The target is a bacterial chromosomal replication initiator DnaA C-terminal domain-containing protein.

Target sequence: MTSKKDIETMVYITDVVTNYIGIPKEFLFEKSKKRTIVTPRTLCMAFSREYTRATLKDIAKFYNKKDHSTVIHAIDNHRYLLDYDRKYSEICENLKELFNKNLQKKTRMAEAYTLKKGDKFFGIFNQYKKAVKIAEEILAEVVEINPINIHERESSR

Starting minibinder: GLSIEERMAPLRSRYRDGAEELQRFYPGNPNAQRNIALFREIVDMPDDELAADIQEHREERRERRAQ

Here is the predicted structure of the unmutated complex.
């Protein structure tokens, strides 16, 4: 589950990114009719992944999105833009410089996914795309295994 | 994949749209004004300069990943 510290960090990331771009923060929580080239949502989701222990599902929930696939797409788009768009890369470097002064980067253990169908769990996968493919075949939900929250899960049983 | 030349028009279009949106809706924000100026730099860059910039950036990133 998302910790209070991780939520506060995502709030901070959102404040810094929207201020840097020059847009109101409320923009990130609503369906946007407008697109900007720097895609502030993409920046916020990528930085939330880097600087918090929040799962993909928890990041999506924070930004009022139905599905963690939105976060996967944002992270993939972030990587693409870093390769092709120098101005996007410069924006990211400037923001990382500020975040590295004020936030502690989080080292994630190896990412893993399981499939949930009802109360049952099926398999362990180290690649999101493989988990999604099988989940579609068996009508299951992909669940990220979050090793940072293991103790919290044990206490909630 | 798209050639570098084929990537230039979508890139300019996104920056043009972004600059226009910021100017129309957030003109009094100093950070928006800074970004508008930067986005217009891309929009107005000659084709050969923009293509070279994209190519140079991709090579620089490839070199960093190889280290």
């Amino acid at each position: 589950m998302t910790s209070k510290k991780d939520i506060e960090t995502m709030v901070y990331i959102t404040d810094v990114v929207t201020n840097y771009i020059g847009i109101p923060k409320e923009f990130l929580f609503e369906k946007s009719k407008k697109r900007t080239i720097v895609t502030p949502r993409t920046l916020c989701m990528a930085f939330s992944r880097e600087y918090t222990r929040a799962t993909l599902k928890d990041i999506a929930k924070f930004y009022n999105k139905k599905d963690h696939s939105t976060v996967i797409h944002a992270i993939d788009n972030h990587r693409y833009l870093l390769d092709y768009d120098r101005k996007y890369s410069e924006i990211c470097e400037n923001l990382k410089e500020l975040f590295n002064k004020n936030l502690q980067k989080k080292t994630r253990m190896a990412e893993a996914y399981t499939l949930k169908k009802g109360d049952k769990f099926f398999g362990i996968f180290n690649q999101y795309k493989k988990a999604v493919k099988i989940a579609e075949e068996i009508l299951a939900e992909v669940v990220e295994i979050n090793p940072i929250n293991i103790h919290e899960r044990e206490s909630s049983r | 994949g798209l050639s570098i030349e084929e990537r230039m028009a979508p890139l300019r279009s996104r920056y043009r749209d972004g600059a226009e949106e910021l100017q129309r809706f957030y003109p009094g924000n100093p950070n928006a004004q800074r970004n508008i100026a930067l986005f217009r730099e891309i929009v107005d860059m000659p084709d050969d300069e923009l293509a070279a910039d994209i190519q140079e950036h991709r090579e620089e990133r490839r070199e960093r990943r190889a280290q």

Every structure and binding outcome below comes from computer prediction, not from measurement.

The first variant combines Tyr15Phe in the binder's first helix with Ile42Trp in its second, and is predicted to bind far more weakly than the starting design. Tyr15 normally lies against the target's Asp85 and hydrogen bonds to it, while Ile42 rests on the target's Lys87. Phenylalanine lacks the hydroxyl for that bond, and tryptophan may be too bulky for its spot. The variant has no reliable modelled placement, so either could be responsible. The starting design remains the current lead.

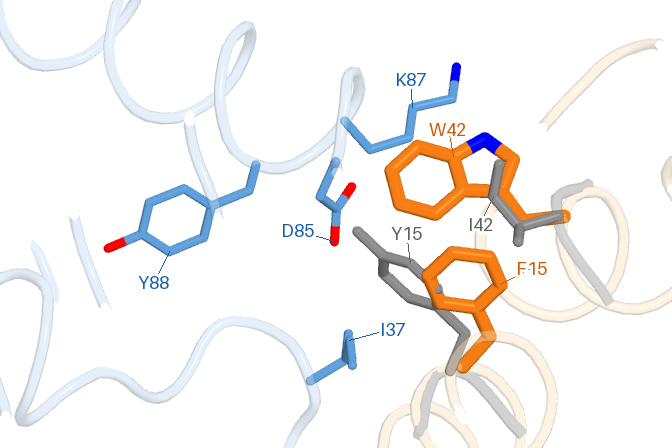
Tyr15Phe and Ile42Trp overlaid on the starting pose near target Ile37, Asp85, Lys87 and Tyr88, with old side chains gray, new ones orange and target residues blue. Dashes in these pictures mark polar contacts in a single prediction; the description keeps to bonds found in a majority of the models.

With Arg14Phe in helix 1 and Asn31Gln in helix 2, predicted affinity falls sharply. In the current lead, Arg14 only grazes the target's Leu81, whereas Asn31 sits against target Asn19 and hydrogen bonds to its backbone. Glutamine keeps the amide but holds it one carbon farther out, which may spoil the fit. The new complex is too uncertain to check this, and neither mutation is kept.

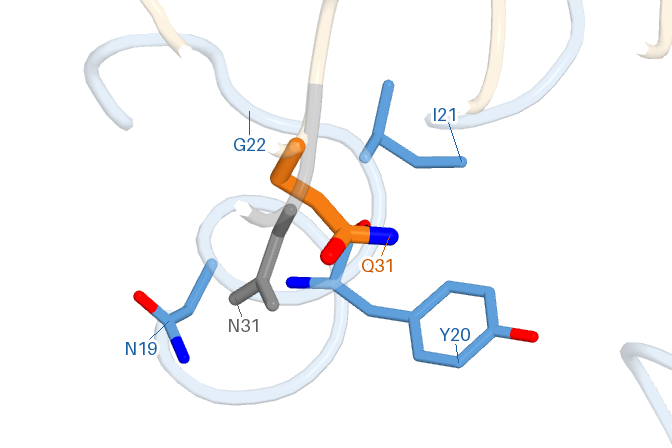
Asn31Gln beside target Asn19, Tyr20, Ile21 and Gly22.

Leu11Val and Leu38Ala, in helices 1 and 2, together improve predicted binding. Leu11 lay against the target's Asp85, and the shorter valine makes no lasting contact. Position 38 just brushes target Lys87 both before and after. Elsewhere, binder Ile54 gains packing on target Tyr84, while binder Arg7 loses its contacts with target Tyr80 and Tyr84, and binder Asp53 stops packing against target Arg86. Trimming two greasy side chains near charged groups may let the binder settle differently, though the contacts offer no clear explanation. This variant becomes the current lead.

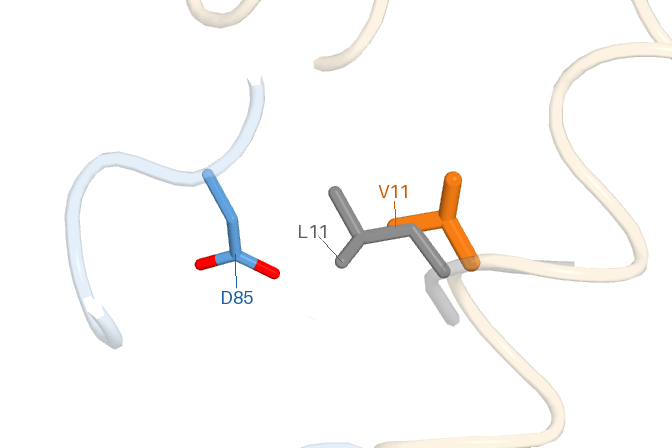
Leu11Val next to target Asp85.

A variant carrying Tyr15Arg, plus Arg61Gly and Arg64Ile in helix 3, is predicted to bind much worse. In the current lead, Tyr15 hydrogen bonds to target Asp85 and also packs against target Ile37 and Lys87. Arg61 bonds to the backbone of target Leu82 and forms a salt bridge with Asp83, and Arg64 pairs with target Glu93. Glycine and isoleucine can supply neither salt bridge, and glycine also tends to loosen a helix. No dependable pose emerges, and the lead stands.

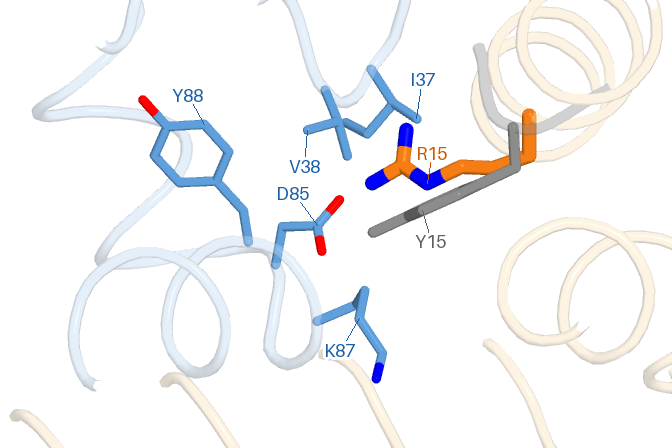
Tyr15Arg overlaid on the lead's pose, with target Ile37, Val38, Asp85, Lys87 and Tyr88.

Arg14Glu with Arg34Leu greatly reduces predicted binding, and both are dropped. In this lead, Arg14 forms a salt bridge with target Asp85, and it lies against target Ile37 with a hydrogen bond between their backbones. Arg34, in helix 2, packs on target Tyr20 and bonds to its backbone. The variant cannot be placed with confidence, but glutamate would plausibly repel Asp85, and a leucine side chain cannot donate a hydrogen bond.

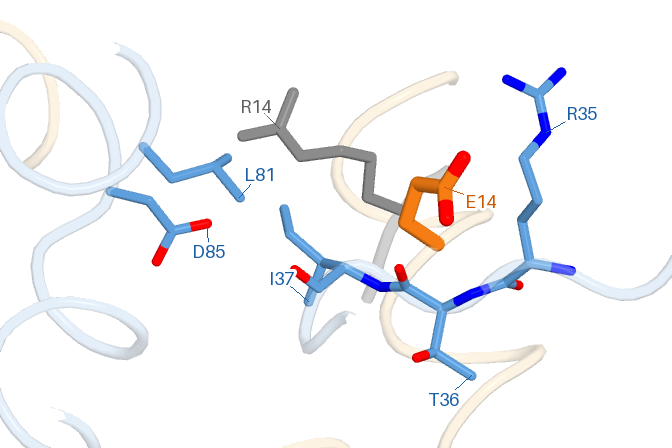
Arg14Glu among target Arg35, Thr36, Ile37, Leu81 and Asp85.

Pairing Arg14Phe with Asn31Glu gives a design predicted to bind far more weakly than the current lead. Phenylalanine has no charge to offer the target's Asp85. At position 31, glutamate is longer than asparagine and has no side-chain NH, which may cost the bond to the backbone of target Asn19. With the binding mode unresolved, these remain inferences, and the lead is unchanged.

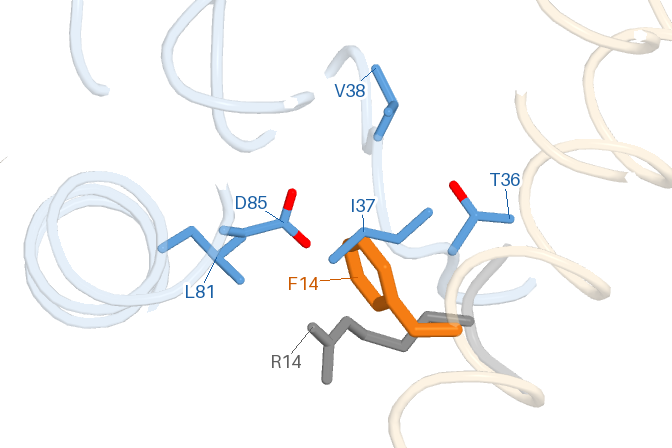
Arg14Phe superimposed on the lead's pose near target Thr36, Ile37, Val38, Leu81 and Asp85.

Next come Glu21Leu in helix 1 and Ala32Leu and Ala38Glu in helix 2, and predicted affinity drops steeply. In the current lead, Glu21 only skims target Lys34 and Thr36, and Ala38 skims target Lys87. Ala32 sits directly against the target's Gly22, where a close approach to the backbone could leave little room for leucine. Crowding is a reasonable guess, but there is no trustworthy structure to confirm it. All three are discarded.

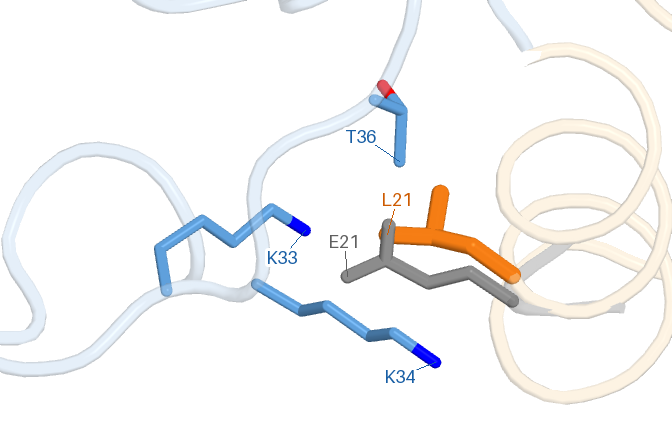
Glu21Leu overlaid on the lead's pose beside target Lys33, Lys34 and Thr36.

Arg58Tyr and Arg61Glu, both in helix 3, leave the binder predicted to bind much more weakly. Arg58 ordinarily packs against the target's Tyr84 and hydrogen bonds to it, while Arg61 holds target Leu82 and Asp83. The pair removes two positive charges and puts an acid where Asp83 had a salt-bridge partner. That seems a poor electrostatic match, although the model settles on no clear arrangement. The current lead stays.

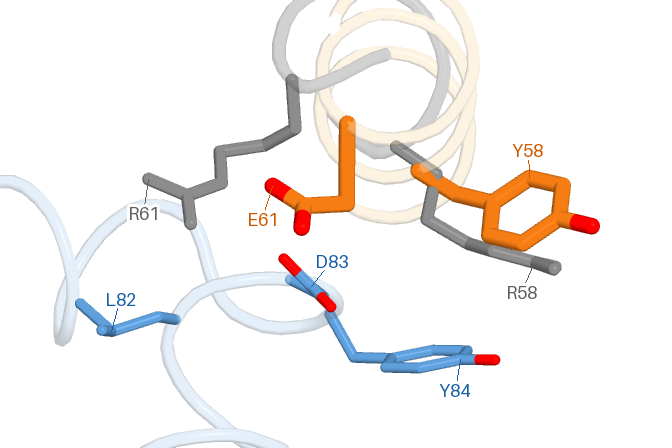
Arg58Tyr and Arg61Glu superimposed on the lead's pose, facing target Leu82, Asp83 and Tyr84.

For Tyr15Ile with Ile42Arg, predicted binding is greatly reduced, and the complex has no well-defined geometry. Isoleucine offers neither the reach of Tyr15 nor its hydrogen bond to target Asp85. Ile42 packs against target Lys87, so arginine there would trade a nonpolar surface for a positive charge beside another positive charge. Either effect could hurt, and neither mutation goes forward.

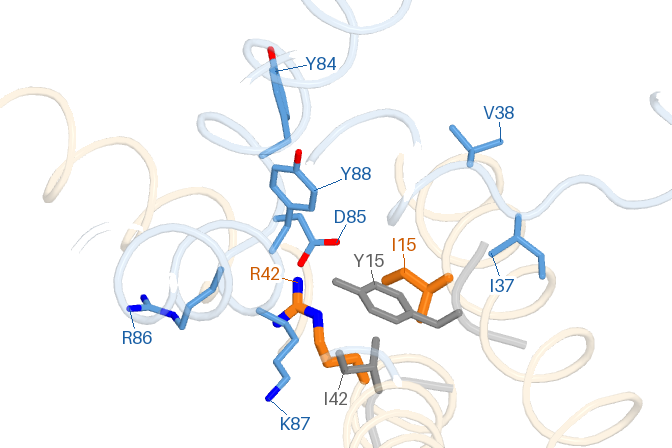
Tyr15Ile and Ile42Arg with target Ile37, Val38, Tyr84, Asp85, Arg86, Lys87 and Tyr88.

The combination of Tyr15Val and Asn31Thr is predicted to bind far worse, so the current lead is retained. Valine is probably too short to cover target Ile37, Asp85 and Lys87 as the tyrosine does, and its side chain cannot hydrogen bond. Threonine is polar, but may not reach the backbone of target Asn19 as asparagine does. Both are also branched at the beta carbon, which helices tend to disfavor. The variant's position on the target is uncertain.

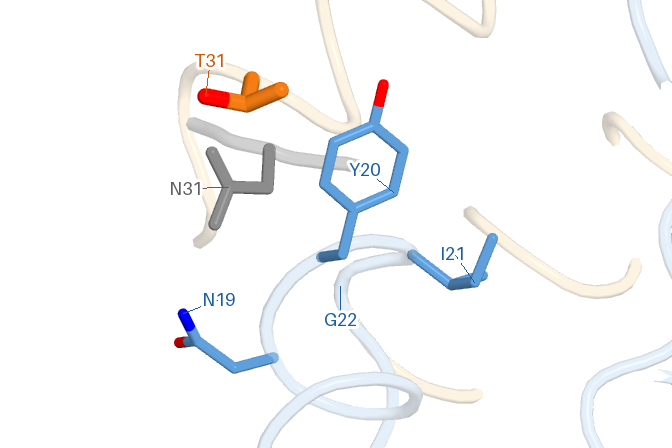
Asn31Thr overlaid on the lead's pose near target Asn19, Tyr20, Ile21 and Gly22.

With Gln33Arg in helix 2 and Glu59Arg in helix 3, predicted affinity rises. Neither position makes a persistent contact with the target, before or after, and the one change elsewhere is the loss of a salt bridge between binder Glu56 and target Arg86. The contacts therefore do not explain the gain. The binder's more positive charge or altered interactions within its own helices might contribute. Both mutations carry forward into the new current lead.

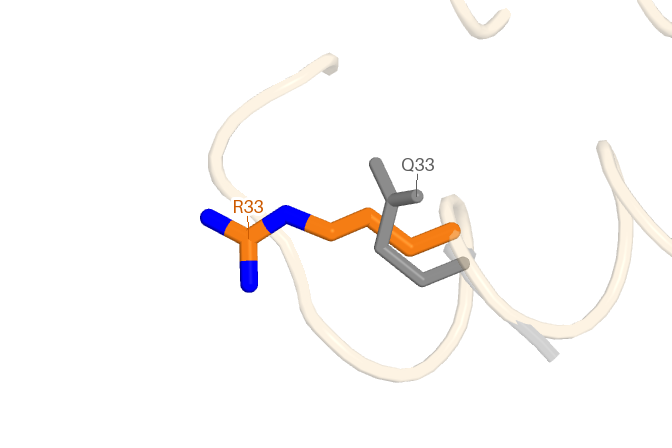
Gln33Arg, with no target residue close enough to be drawn.

Mutating two neighbors, Arg14Phe and Tyr15His, greatly reduces predicted binding. Phe14 packs against the target's Leu81 but gives up the salt bridge to Asp85. His15 preserves the hydrogen bond and packing with target Asp85, yet loses tyrosine's contact with Lys87. New contacts appear from binder Asn31 to target Tyr20, and from binder Ala38 and Glu41 to target Lys87, the latter a salt bridge. They apparently do not compensate, which suggests that a hydrogen bond from position 15 is not sufficient by itself. The lead is kept.

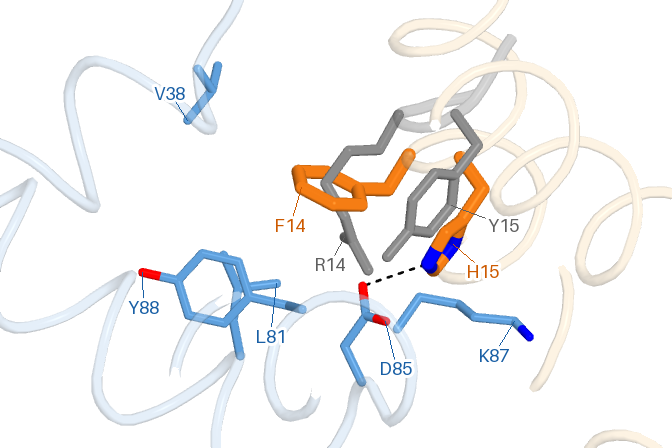
Arg14Phe and Tyr15His near target Val38, Leu81, Asp85, Lys87 and Tyr88.

A variant with Tyr15Phe, Gly18Ser and Leu22Met, all in helix 1, is predicted to bind far more weakly and is set aside. In the current lead, Gly18 has no regular contact and Leu22 only brushes target Ile21 and Ile23. The clearest loss is again the Tyr15 hydroxyl and with it the bond to target Asp85. Still, the other two could disturb the binder's own packing, and no convincing pose is available to tell these possibilities apart.

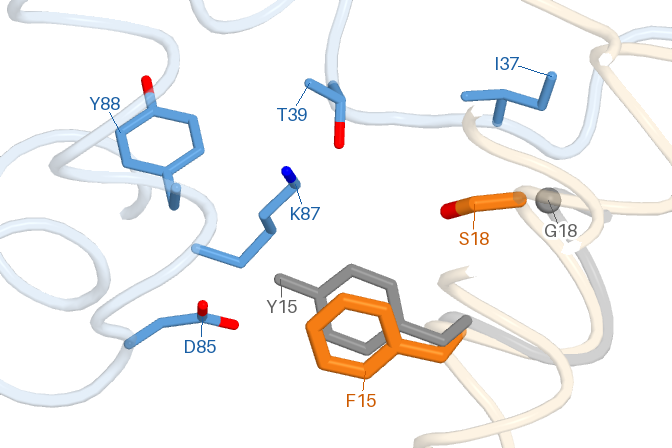
Tyr15Phe and Gly18Ser superimposed on the lead's pose, with target Ile37, Thr39, Asp85, Lys87 and Tyr88.

Asp17Ala and Phe25Arg in helix 1, together with His57Ala in helix 3, send predicted affinity sharply down. In the current lead, Asp17 hardly meets target Thr36, and Phe25 lies against target Lys34. His57 does more, hydrogen bonding to the backbone of target Leu82 and packing along Tyr84, Asp85 and Arg86. Alanine would leave that space largely empty, and Arg25 could repel the target's lysine. The variant docks in no reliable way, and the lead holds.

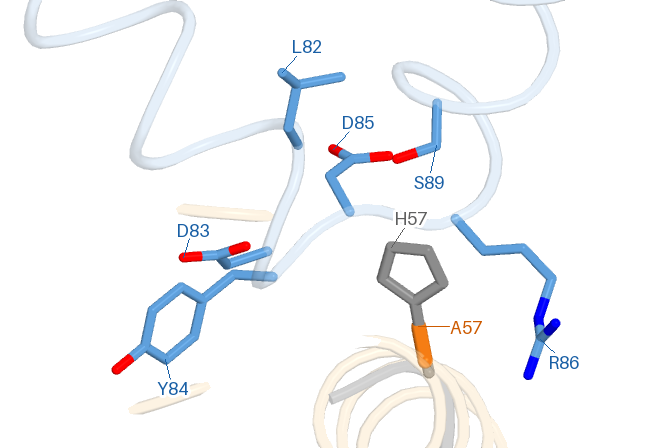
His57Ala overlaid on the lead's pose beside target Leu82, Asp83, Tyr84, Asp85, Arg86 and Ser89.

When Tyr26Phe is combined with His57Gly, the design is predicted to bind much worse. Tyr26, in the loop after helix 1, packs against target Ile23 and Pro24, a job phenylalanine could in principle also do. Glycine removes the entire His57 side chain and may weaken helix 3, making it the likelier cause. The two are not tested separately, however, and the modelled complex is ambiguous. Neither is adopted.

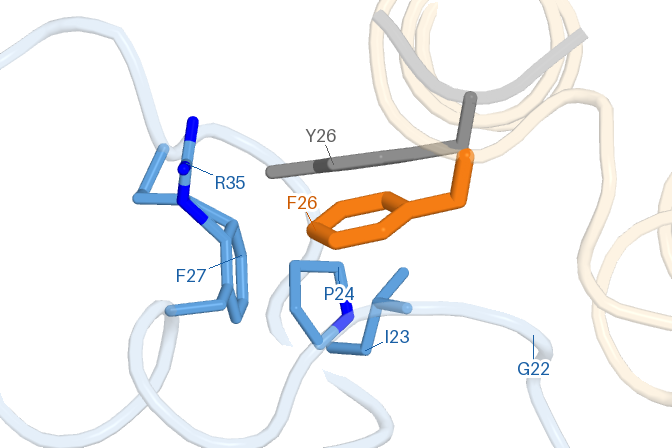
Tyr26Phe superimposed on the lead's pose near target Gly22, Ile23, Pro24, Phe27 and Arg35.

Predicted binding is greatly reduced by Arg14Phe with Arg65Glu, the latter near the end of helix 3. Phe14 packs against the target's Arg35 in place of the salt bridge to Asp85. Arg65 had paired with target Asp83, and Glu65 now sits close to that same negative charge. Two attractions are lost and a repulsion is introduced, which probably outweighs the new aromatic contact. The current lead stays in place.

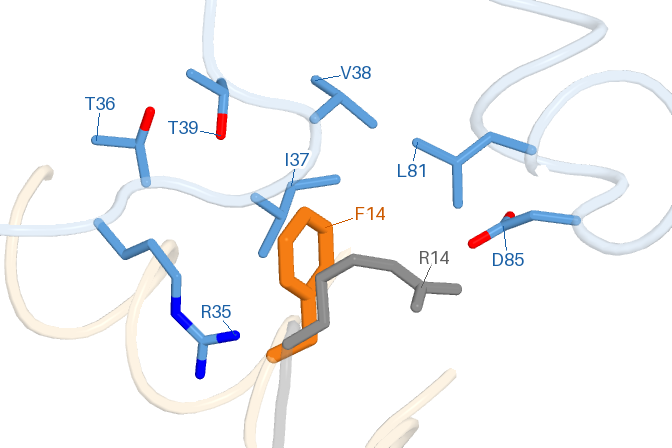
Arg14Phe among target Arg35, Thr36, Ile37, Val38, Thr39, Leu81 and Asp85.

The variant with Pro10Ala and Arg14Lys in helix 1 and Ala38Ser in helix 2 is predicted to bind more tightly. Lys14 keeps the salt bridge to target Asp85, and Ser38 turns a glancing contact with target Lys87 into a hydrogen bond. Position 10 stays off the interface, though replacing proline may steady the helix. Binder Arg7 regains its contacts with target Tyr80 and Tyr84, and Tyr15 adds a bond to the backbone of target Tyr88. Meanwhile, binder Phe25 and His57 stop packing on target Lys34 and Asp85, respectively. The added hydrogen bonds plausibly help, but no single mutation can be credited. This becomes the current lead.

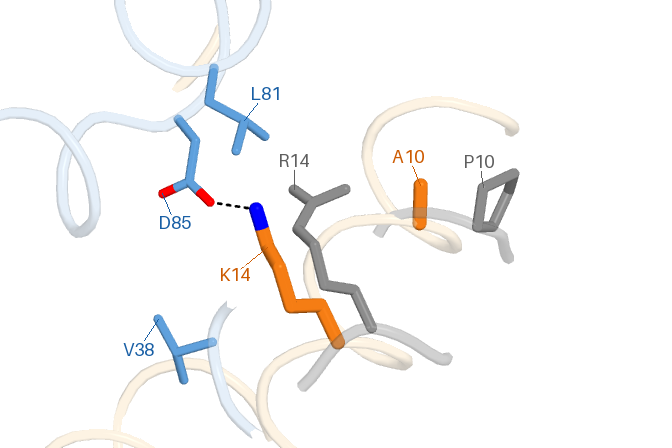
Arg14Lys and Pro10Ala with target Val38, Leu81 and Asp85.

With Asp53Leu and Arg61Leu in helix 3, predicted affinity falls a long way. Asp53 packs against target Arg86 and forms a salt bridge with it, while Arg61 pairs with target Asp83 and bonds to the backbone of Leu82. Leucine might retain some packing, but it can make none of these polar interactions. No secure pose is found, and both mutations are rejected.

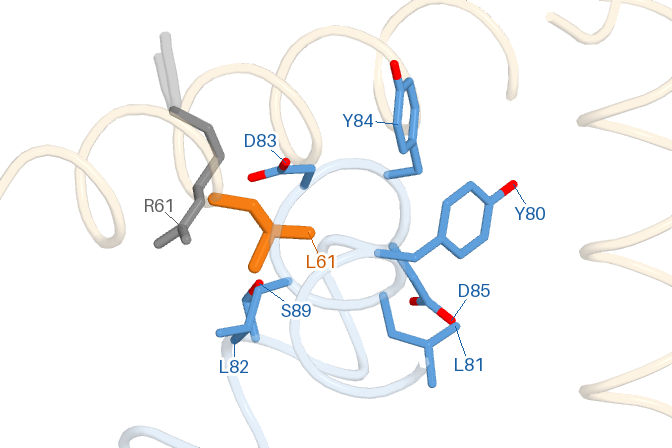
Arg61Leu overlaid on the lead's pose, with target Tyr80, Leu81, Leu82, Asp83, Tyr84, Asp85 and Ser89.

The best design overall is thus the current lead, which differs from the start by Pro10Ala, Leu11Val, Arg14Lys, Gln33Arg, Leu38Ser and Glu59Arg. It is predicted to bind far more tightly than the starting design, and its interface is modelled with confidence.

Final minibinder: GLSIEERMAAVRSKYRDGAEELQRFYPGNPNARRNIASFREIVDMPDDELAADIQEHRRERRERRAQ

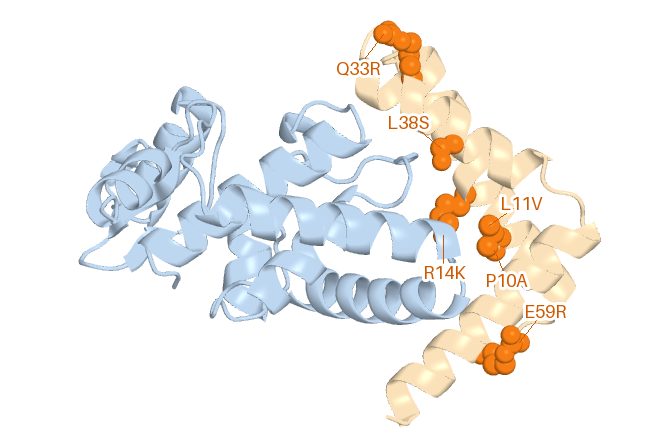
The whole final complex, with the target pale blue, the binder pale orange and side chains that differ from the start as orange spheres.

Since every variant carries several mutations, preferences at individual positions are inferences. The predictions mainly favor matching the charges and hydrogen-bonding groups of the target's stretch from Tyr80 to Tyr88. The target's Asp85 is best served by a positive side chain at binder position 14 and tyrosine at 15, whose ring also covers target Lys87. That lysine is further met by a small polar serine at binder position 38 and a nonpolar isoleucine at 42. On the binder's third helix, arginines at 58, 61 and 65 pair with target Asp83, acids at 53 and 60 pair with target Arg86, and His57 bonds to the backbone of target Leu82. Binder Arg7 adds contacts with target Tyr80 and Tyr84.

At the target's second patch, from Asn19 to Phe27, the predictions favor keeping binder Asn31 and Asn35 for backbone hydrogen bonds, a small alanine at 32 against target Gly22, and the ring of Tyr26 over target Ile23 and Pro24. Binder Glu21 lies against the target's loop from Arg35 to Ile37.

The changes to avoid, going by these predictions, are replacing Tyr15 or Asn31, stripping the side chain from His57, removing the positive charge at 14 or 61, placing acids opposite the target's Asp83 or Asp85, and trading salt bridges for hydrophobic bulk.